Substitutions in an antibody Fv directed at a bacterial DUF1499 protein

A phenylalanine next to the amino terminus of the target, a bacterial DUF1499 domain-containing protein, lies against both chains of the starting Fv. All structures and effects described here are model predictions, untested by experiment.

Target sequence: MFNFAGKRPNNLGVKDGKLAPCPGTPNCVNSQSDNPQSKIEPLPSVAIADLKKVIEGMEGAKIIEQTDNYLYAEFKTKLMGFVDDVEFYLDPNENVVHVRSASRLGKSDLGVNRKRIELIRSKLT

Starting Fv: VH: QITLKESGPTLVKPTQTLTLTCTFSGFGDGDGPIIISWIRQPPGKALEWLALISDEDIKYNNPSLKSRLTVTKDTSKNQVVLTMTNMDPVDTATYYCARIGIGGEFDYWGQGTLVTVSS VL: DIQMTQSPSSLSTSVGDRVTITCRASQGIDNYLAWYQQKPGKAPKLLIYEASTLQSGVASRFSGSGSGTDFTFTISSLQPEDVATYFCQQADKDPITFGQGTKLEIK

A model of the two together, with the target as the first chain:
């Protein structure tokens, strides 16, 4: 119906072992953030292929990029077409999966980005 | 408390351009994205959706009125402006601004402003 | 454009009666349908969205059901303050369209 996807951001990926910082709005969480508002715990260390299987079973998800240590997916809403950009980085030094989940547009997500990561955590047992 | 209020002229002559301003306030982090829509209602008739605009400048116009409508925003003033060209007596209506929710419902409305198009 | 056809166009009934109003879409709209109440000279008031979800602060005597093309709005026990025009609105297809309304009166 409507497409509020916006443009794919240009700050995706891992740079110097880090995912992009959050802009300080409540619609972004990042496991590498020092800001309590955006901070979230990293996921357990799992293979990217196993993480991909979990993501592919989730509503609205589309895998965009995958490597041995990185996964990027878009999550799109049904009616309005809002997109959240979700990145996973398997950090060999810390032995965790770092995450960033952020709404592409707006400032408010009704907690969806945090809830998404916690749902994924629960599926990884 | 979320409020919306329409302002602008109440009388316009045929062929003139109508400009209406929607001023809104009270939206917080828990209220979802701010997308403002214009809707009109001719006396005794059904509502007609005109246009919408988001804070990110994403816009949609009703195709039936396509080139006549322009929506713009001033995020710093919490205002959305509707411009409608070549007004005609059939465009006489109450004009509303409203917030559209993520399910496509209009959950907050201004009081409306009657615009009469007459010579 | 999706036509939204309401039935009946007007209705007169007694306080305490059950009121049923229907809305039919010319094409399937899933559950992306809202119901509004409008009193003369006032802006519409959202009652129900996504076919069956009651808006916060709206009395529980109002309800909605349906999906696809056929939708029903119900007032379980009509109150004097419910005198108004009621209309549906679809949001599944561009452009957003509204029903013509049902005028509800008390005998």
């Amino acid at each position: 119906m409507f497409n509020f996807a916006g443009k794919r951001p240009n700050n995706l990926g891992v740079k110097d072992g880090k995912l992009a910082p959050c802009p300080g709005t409540p619609n972004c969480v990042n496991s590498q953030s020092d800001n309590p508002q955006s901070k979230i715990e990293p996921l357990p260390s799992v293979a990217i292929a196993d993480l991909k299987k979990v993501i592919e079973g989730m509503e609205g998800a589309k895998i965009i990029e995958q490597t041995d240590n990185y996964l990027y997916a878009e999550f799109k809403t049904k009616l309005m077409g809002f997109v959240d950009d979700v990145e996973f980085y398997l950090d060999p030094n810390e032995n965790v999966v770092h995450v960033r989940s952020a709404s592409r547009l707006g400032k408010s997500d009704l907690g969806v980005n945090r809830k998404r990561i916690e749902l994924i955590r629960s599926k990884l047992t | 408390q979320i409020t919306l209020k329409e302002s602008g002229p109440t009388l316009v002559k045929p062929t003139q351009t109508l400009t209406l301003t929607c001023t809104f306030s009270g939206f917080g982090d828990g209220d979802g994205p701010i997308i403002i829509s214009w809707i009109r209602q001719p006396p005794g008739k059904a509502l007609e959706w005109l246009a919408l605009i988001s804070d990110e400048d994403i816009k949609y116009n009703n195709p039936s009125l396509k080139s006549r409508l322009t929506v713009t925003k001033d995020t710093s003033k919490n205002q959305v402006v509707l411009t409608m060209t070549n007004m005609d007596p059939v465009d006489t209506a109450t004009y509303y601004c409203a917030r559209i929710g993520i399910g496509g419902e209009f959950d907050y409305w201004g009081q409306g402003t009657l615009v009469t198009v007459s010579s | 454009d999706i036509q939204m056809t309401q039935s009946p166009s007007s209705l007169s009934t007694s306080v305490g009666d059950r009121v049923t109003i229907t809305c039919r879409a010319s094409q399937g709209i899933d559950n992306y349908l809202a119901w509004y109440q409008q009193k003369p000279g006032k802006a519409p008031k959202l009652l129900i969205y996504e076919a069956s979800t009651l808006q916060s602060g709206v009395a529980s005597r109002f309800s909605g059901s349906g999906s696809g093309t056929d939708f029903t709005f119900t007032i379980s026990s009509l109150q004097p303050e419910d005198v108004a025009t009621y209309f549906c609105q679809q949001a599944d297809k561009d452009p957003i369209t509204f029903g013509q309304g049902t005028k509800l009166e008390i005998k």

Numbering is sequential along each chain. Binder residues are marked heavy or light, and unmarked residues are the target's. Each round modifies the incumbent, the best design so far.

1. In heavy p.Ile102Arg/light p.Asp30Ser, the original CDR-H3 isoleucine grazes Leu79, Met80 and Phe82, and the CDR-L1 aspartate has no steady contact. The variant is predicted to improve binding and becomes the incumbent. Heavy Arg102 lies against Phe82, forms a salt bridge with Asp84 and hydrogen-bonds to the Thr77 backbone, which plausibly outweighs repulsion from nearby Arg116. Light Ser30 hydrogen-bonds to Glu59 and may share the credit.

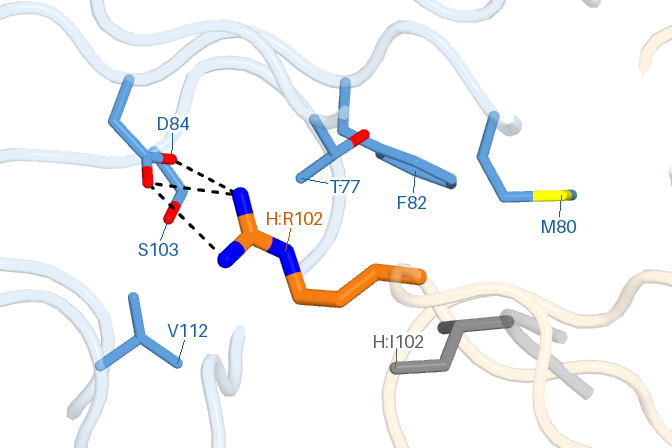
Heavy p.Ile102Arg, with the old side chain gray, the new one orange, and target residues including Thr77, Phe82 and Asp84 blue. These views use one predicted model apiece and draw its polar contacts as dashes; the discussion ignores those that don't recur across predictions.

2. Light p.Asp92Tyr/p.Lys93Ser replaces two CDR-L3 residues near Lys78: an aspartate salt-bridged to it and a lysine of like charge. The pair makes predicted binding stronger and is kept. Light Tyr92 rests on Lys78, and light Ser93 brushes Leu79. Aromatic packing and relief of repulsion may together repay the lost salt bridge.

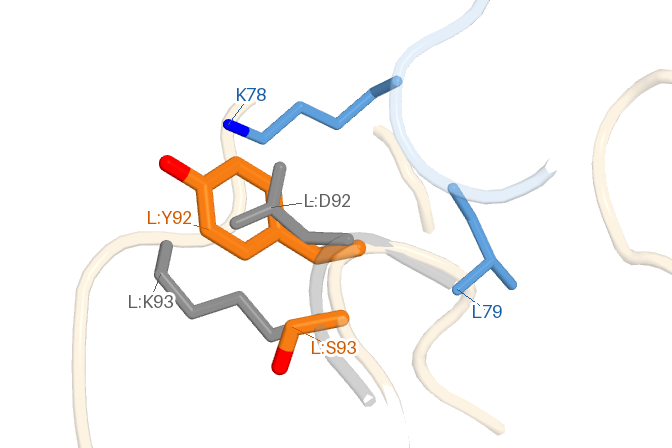
Light p.Asp92Tyr/p.Lys93Ser beside Lys78 and Leu79.

3. Heavy p.Arg102Lys/p.Gly103Leu alters the arginine engaging Phe82 and Asp84 and a glycine that skims Met80. Carrying both, the Fv is expected to bind more weakly than the incumbent, which stands. Heavy Lys102 keeps Phe82 but loses the salt bridge, while heavy Leu103 gains nothing. Positive charge alone seems an inadequate replacement for arginine's reach and geometry.

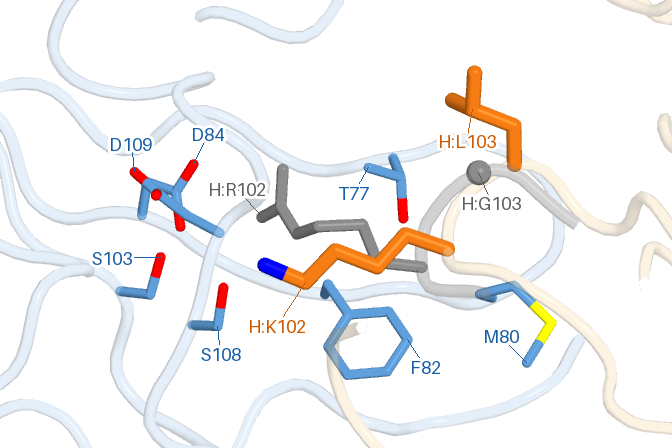
Heavy p.Arg102Lys/p.Gly103Leu with Met80, Phe82 and Asp84.

4. In heavy p.Tyr60Phe/heavy p.Ile100Leu/light p.Tyr49His, the CDR-H2 tyrosine contacts Phe2 and hydrogen-bonds to the Asn3 backbone, the isoleucine meets Met80, and the light framework tyrosine has no steady partner. The substitutions render the modelled binder far less potent and are discarded. No reliable pose emerges, so contacts cannot explain the result, although phenylalanine necessarily lacks the hydrogen-bonding hydroxyl.

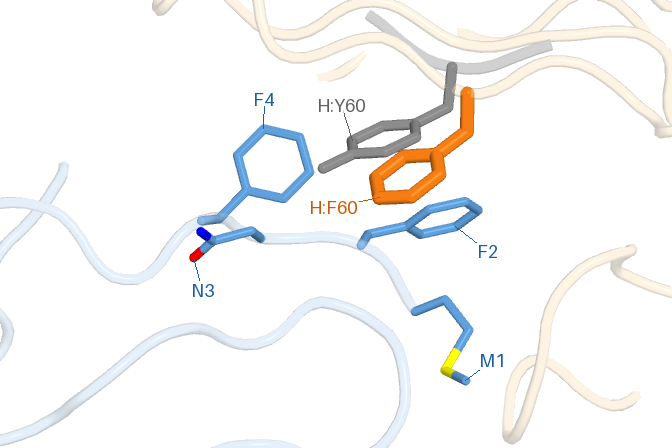
Heavy p.Tyr60Phe laid onto the incumbent's pose, near Phe2 and Asn3.

5. Heavy p.Gly30Arg/heavy p.Ile58Phe/light p.Asp94Gly changes residues that respectively make a backbone hydrogen bond to Ser108, touch Phe4 and touch Phe2. Predicted binding deteriorates, and the incumbent remains. Heavy Phe58 still meets Phe4, but heavy Arg30 and light Gly94 make only glancing contacts. Their losses may outweigh new packing by heavy Ile35 on Met80 and heavy Tyr60 on Phe4.

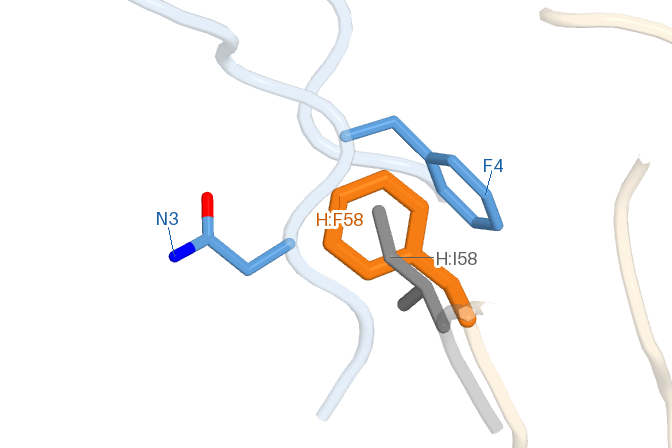
Heavy p.Ile58Phe beside Asn3 and Phe4.

6. Heavy p.Arg102Pro/light p.Asp94Ser/light p.Ile96Pro replaces the partner of Asp84 and two CDR-L3 residues on Phe2, the isoleucine also touching Leu79. The computed effect is to reduce binding, so none is retained. All three preserve their packing, and light Ser94 adds Met1, but the salt bridge disappears. That loss, or backbone restriction by the prolines, may be responsible.

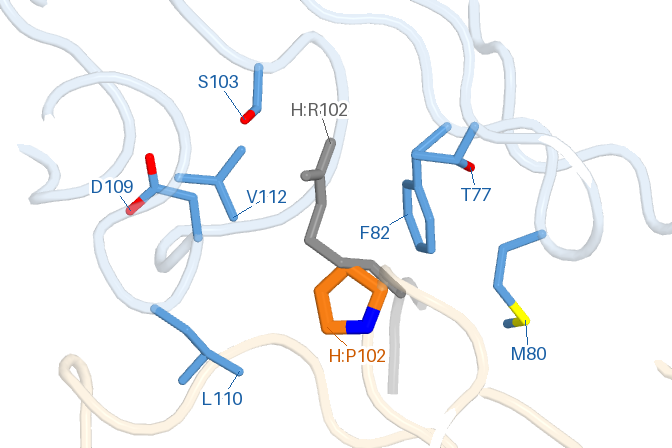
Heavy p.Arg102Pro with Thr77, Met80 and Phe82.

7. Heavy p.Gly30His/heavy p.Ile58Trp/light p.Ile96Ser exchanges the glycine bonded to Ser108, the isoleucine on Phe4 and the isoleucine on Phe2 and Leu79. This makes predicted binding weaker, leaving the incumbent in place. Heavy His30 keeps the bond and adds Pro26, and heavy Trp58 stays on Phe4. Light Ser96, however, loses Phe2 and scarcely reaches Leu79, suggesting that a small polar residue suits this hydrophobic patch poorly.

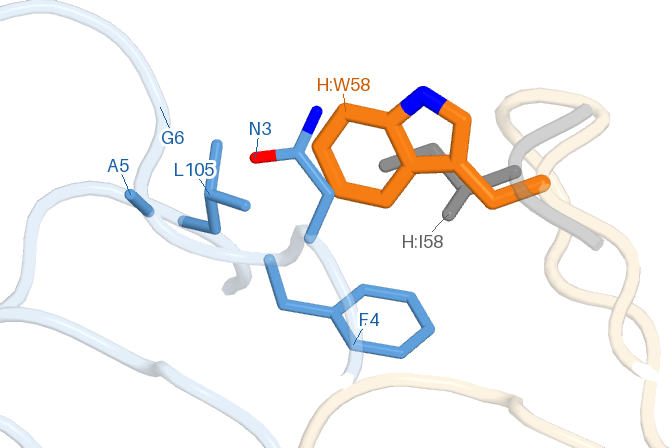
Heavy p.Ile58Trp with Asn3, Phe4 and Leu105.

8. In heavy p.Gly30Trp/heavy p.Gly32Leu/light p.Asp94Ser, the first CDR-H1 glycine bonds to Ser108, the second grazes it, and the aspartate contacts Phe2. So modified, the Fv is expected to be a stronger binder and becomes the incumbent. Heavy Trp30 trades the hydrogen bond for packing against Pro26, heavy Leu32 skims Gly106 to Ser108, and light Ser94 keeps Phe2. An indole against proline is a plausible gain, though its contribution is not isolated.

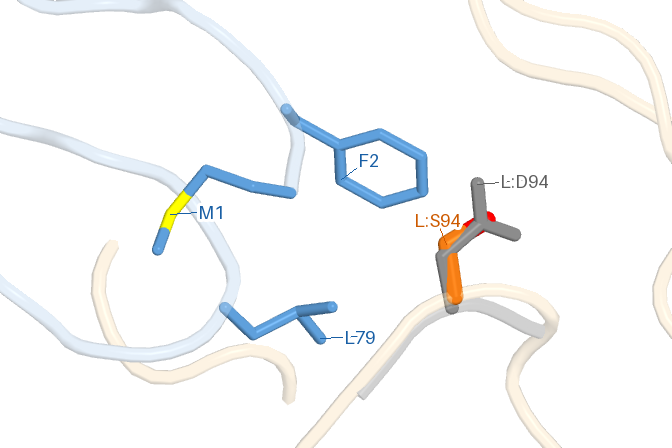
Light p.Asp94Ser with Met1, Phe2 and Leu79.

9. Heavy p.Leu32Glu/p.Ile58Leu/p.Arg102His alters the leucine skimming Gly106 to Ser108, the isoleucine on Phe4 and the arginine on Phe82 and Asp84. It renders the binder much less potent in the prediction and is dropped. Heavy Glu32 makes only marginal contact, and heavy Leu58 retains Phe4. Heavy His102, shorter and mostly neutral, keeps Phe82 without the salt bridge, probably the main cost.

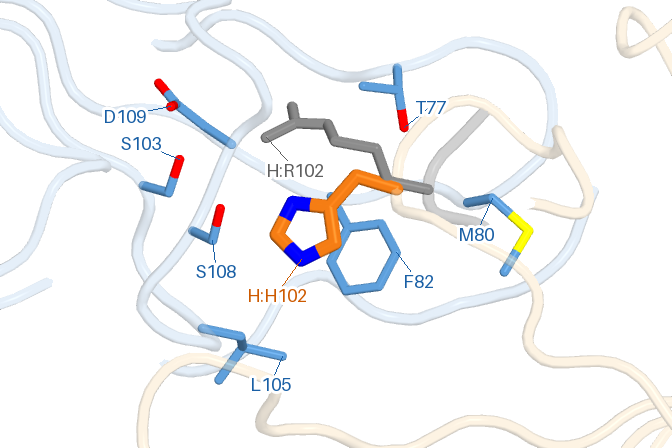
Heavy p.Arg102His with Met80, Phe82 and Asp109.

10. Light p.Tyr92Ile/p.Ile96Met replaces the ring on Lys78 and the branched side chain on Phe2 and Leu79. Modelled binding deteriorates, and the incumbent holds. Both new residues keep the same partners, so the contacts offer no explanation, though the fit may be poorer.

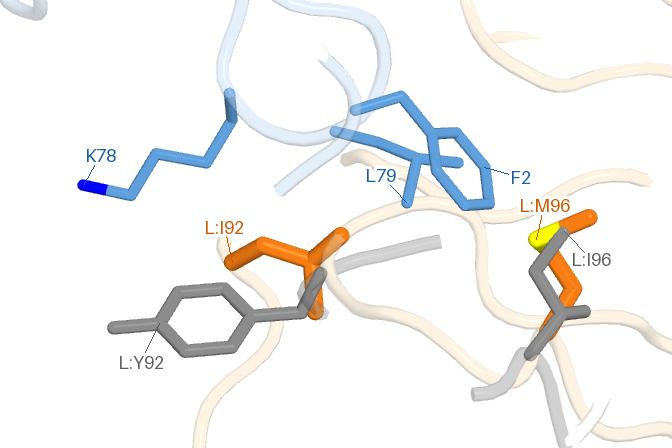
Light p.Tyr92Ile/p.Ile96Met against Phe2, Lys78 and Leu79.

11. Heavy p.Leu32Gly/p.Arg102Pro changes the leucine bordering Gly106 to Ser108 and the arginine paired with Asp84. The variant is predicted to reduce binding greatly and is set aside. Heavy Gly32 only brushes Ser108, and heavy Pro102 keeps only Phe2's fellow aromatic, Phe82. The missing salt bridge, perhaps with a more flexible CDR-H1, could account for this.

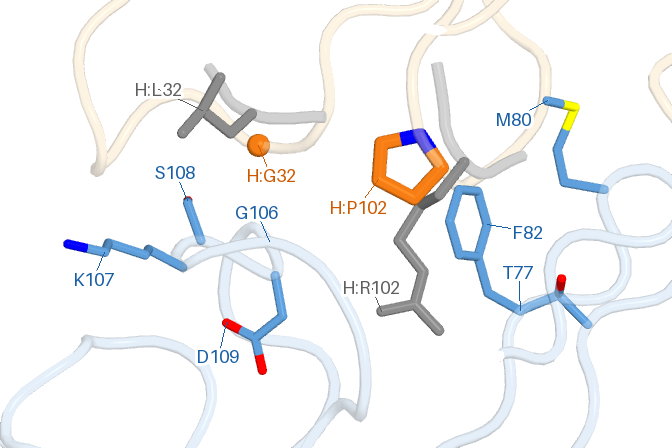
Heavy p.Leu32Gly/p.Arg102Pro with Phe82, Lys107 and Ser108.

12. Light p.Ser30Ala/p.Tyr92Phe/p.Ser94Asn affects a faint contact with Glu59 and packing against Lys78 and Phe2, respectively. It makes computed binding weaker and is not adopted. Light Phe92 and light Asn94 keep their partners, while light Ala30 has no steady one. Light Ile96 loses Phe2 and heavy Asp29 loses its salt bridge to Lys107, so the cost may be indirect.

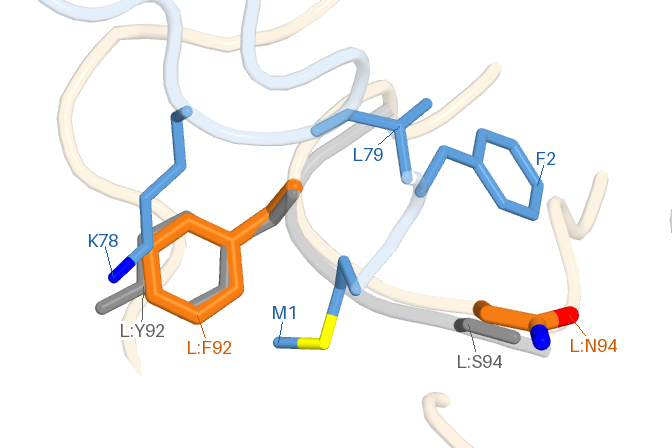
Light p.Tyr92Phe/p.Ser94Asn with Phe2, Lys78 and Leu79.

13. In heavy p.Gly101Thr/heavy p.Gly103Arg/light p.Asn31Ile, both CDR-H3 glycines graze Met80, and the asparagine has no steady contact. Carrying these, the Fv is predicted to be a stronger binder and succeeds the incumbent. Heavy Thr101 and heavy Arg103 both meet Leu110, heavy Arg102 adds Asp109, and heavy Leu32 bonds backbone to backbone with Ser108. Light Ile31 still lacks a partner, so fuller coverage of this target loop is the likelier cause.

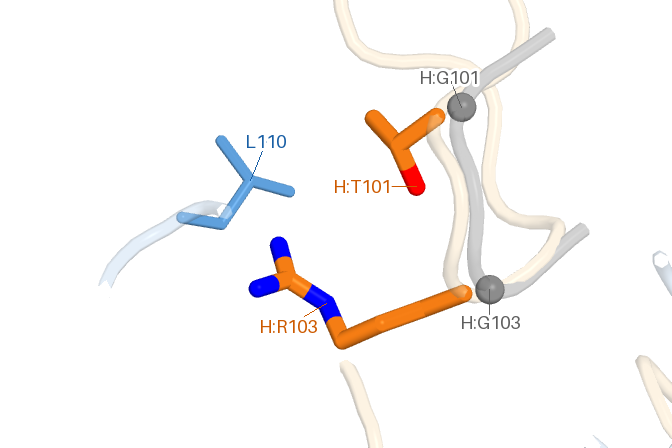
Heavy p.Gly101Thr/p.Gly103Arg beside Leu110.

14. Heavy p.Ile100Leu/p.Arg102Tyr replaces the isoleucine on Met80 and the arginine engaging Phe82, Asp84 and Asp109. The pair renders the modelled binder far less potent and is rejected. Heavy Leu100 keeps Met80, while heavy Tyr102 touches Phe82, Asp109, Leu110 and Val112 and hydrogen-bonds to the Asp109 backbone. This broader contact apparently cannot offset losing the salt bridge and the packing of heavy Thr101 on Leu110.

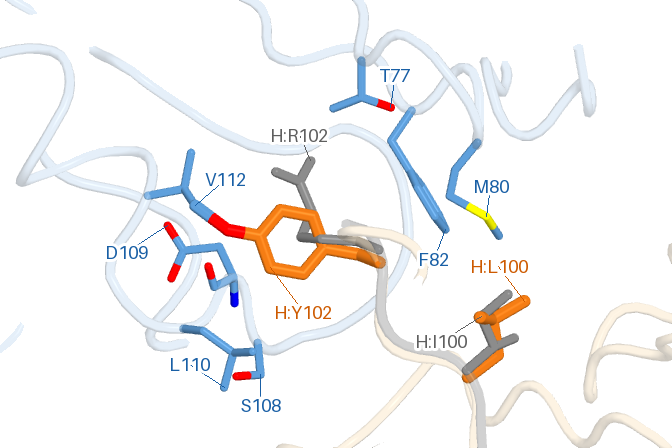
Heavy p.Ile100Leu/p.Arg102Tyr with Met80, Phe82, Asp109 and Leu110.

15. Heavy p.Leu32Gly/p.Arg102Ile restores two starting residues, replacing the leucine now backbone-bonded to Lys107 and Ser108 and the arginine paired with Asp84. Predicted binding deteriorates sharply, and the incumbent stays. Heavy Gly32 bonds only to Ser108, and heavy Ile102 meets Phe82, Asp109 and Val112 without a salt bridge. Heavy Trp30 and heavy Arg103 also lose packing, suggesting that both loops loosen.

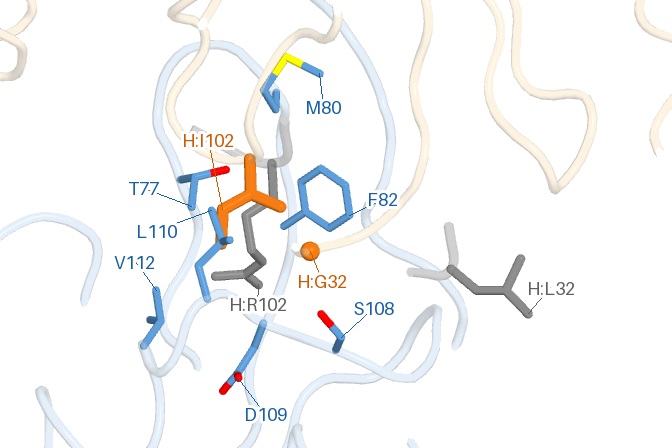
Heavy p.Leu32Gly/p.Arg102Ile with Phe82, Ser108, Asp109 and Val112.

The best design is that of round 13, which also carries the substitutions of rounds 1, 2 and 8. It is predicted to bind far better than the start, with a confidently modelled interface.

Final Fv: VH: QITLKESGPTLVKPTQTLTLTCTFSGFGDWDLPIIISWIRQPPGKALEWLALISDEDIKYNNPSLKSRLTVTKDTSKNQVVLTMTNMDPVDTATYYCARITRRGEFDYWGQGTLVTVSS VL: DIQMTQSPSSLSTSVGDRVTITCRASQGISIYLAWYQQKPGKAPKLLIYEASTLQSGVASRFSGSGSGTDFTFTISSLQPEDVATYFCQQAYSSPITFGQGTKLEIK

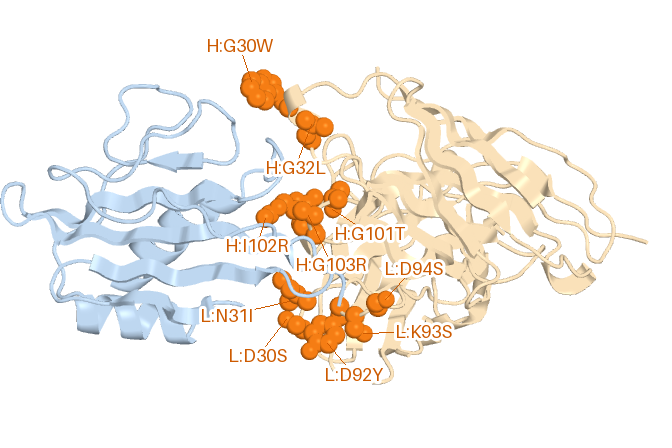
The final complex, with the target pale blue, the binder pale orange and side chains that differ from the start as orange spheres.

The predictions favor hydrophobic cover for the target's phenylalanines: heavy Trp49, heavy Tyr60 and light Ile96 on Phe2, heavy Leu52 and heavy Ile58 on Phe4, and heavy Pro33 and heavy Ile35 on Phe82, with heavy Ile100 on Met80. The most consistent preference is for arginine at heavy 102, the only residue tried there that pairs with Asp84. Around this core, they favor heavy Trp30 on Pro26, heavy Leu32 along Lys107 and Ser108, heavy Thr101 and heavy Arg103 on Leu110, light Tyr92 on Lys78 and the small light Ser94 beside Phe2.

The predictions argue against replacing heavy Arg102, even with lysine, placing aromatics at heavy 58, or disturbing heavy Tyr60, heavy Ile100, light Tyr92 or light Ile96. Because every round combines substitutions, each single-position preference remains an inference.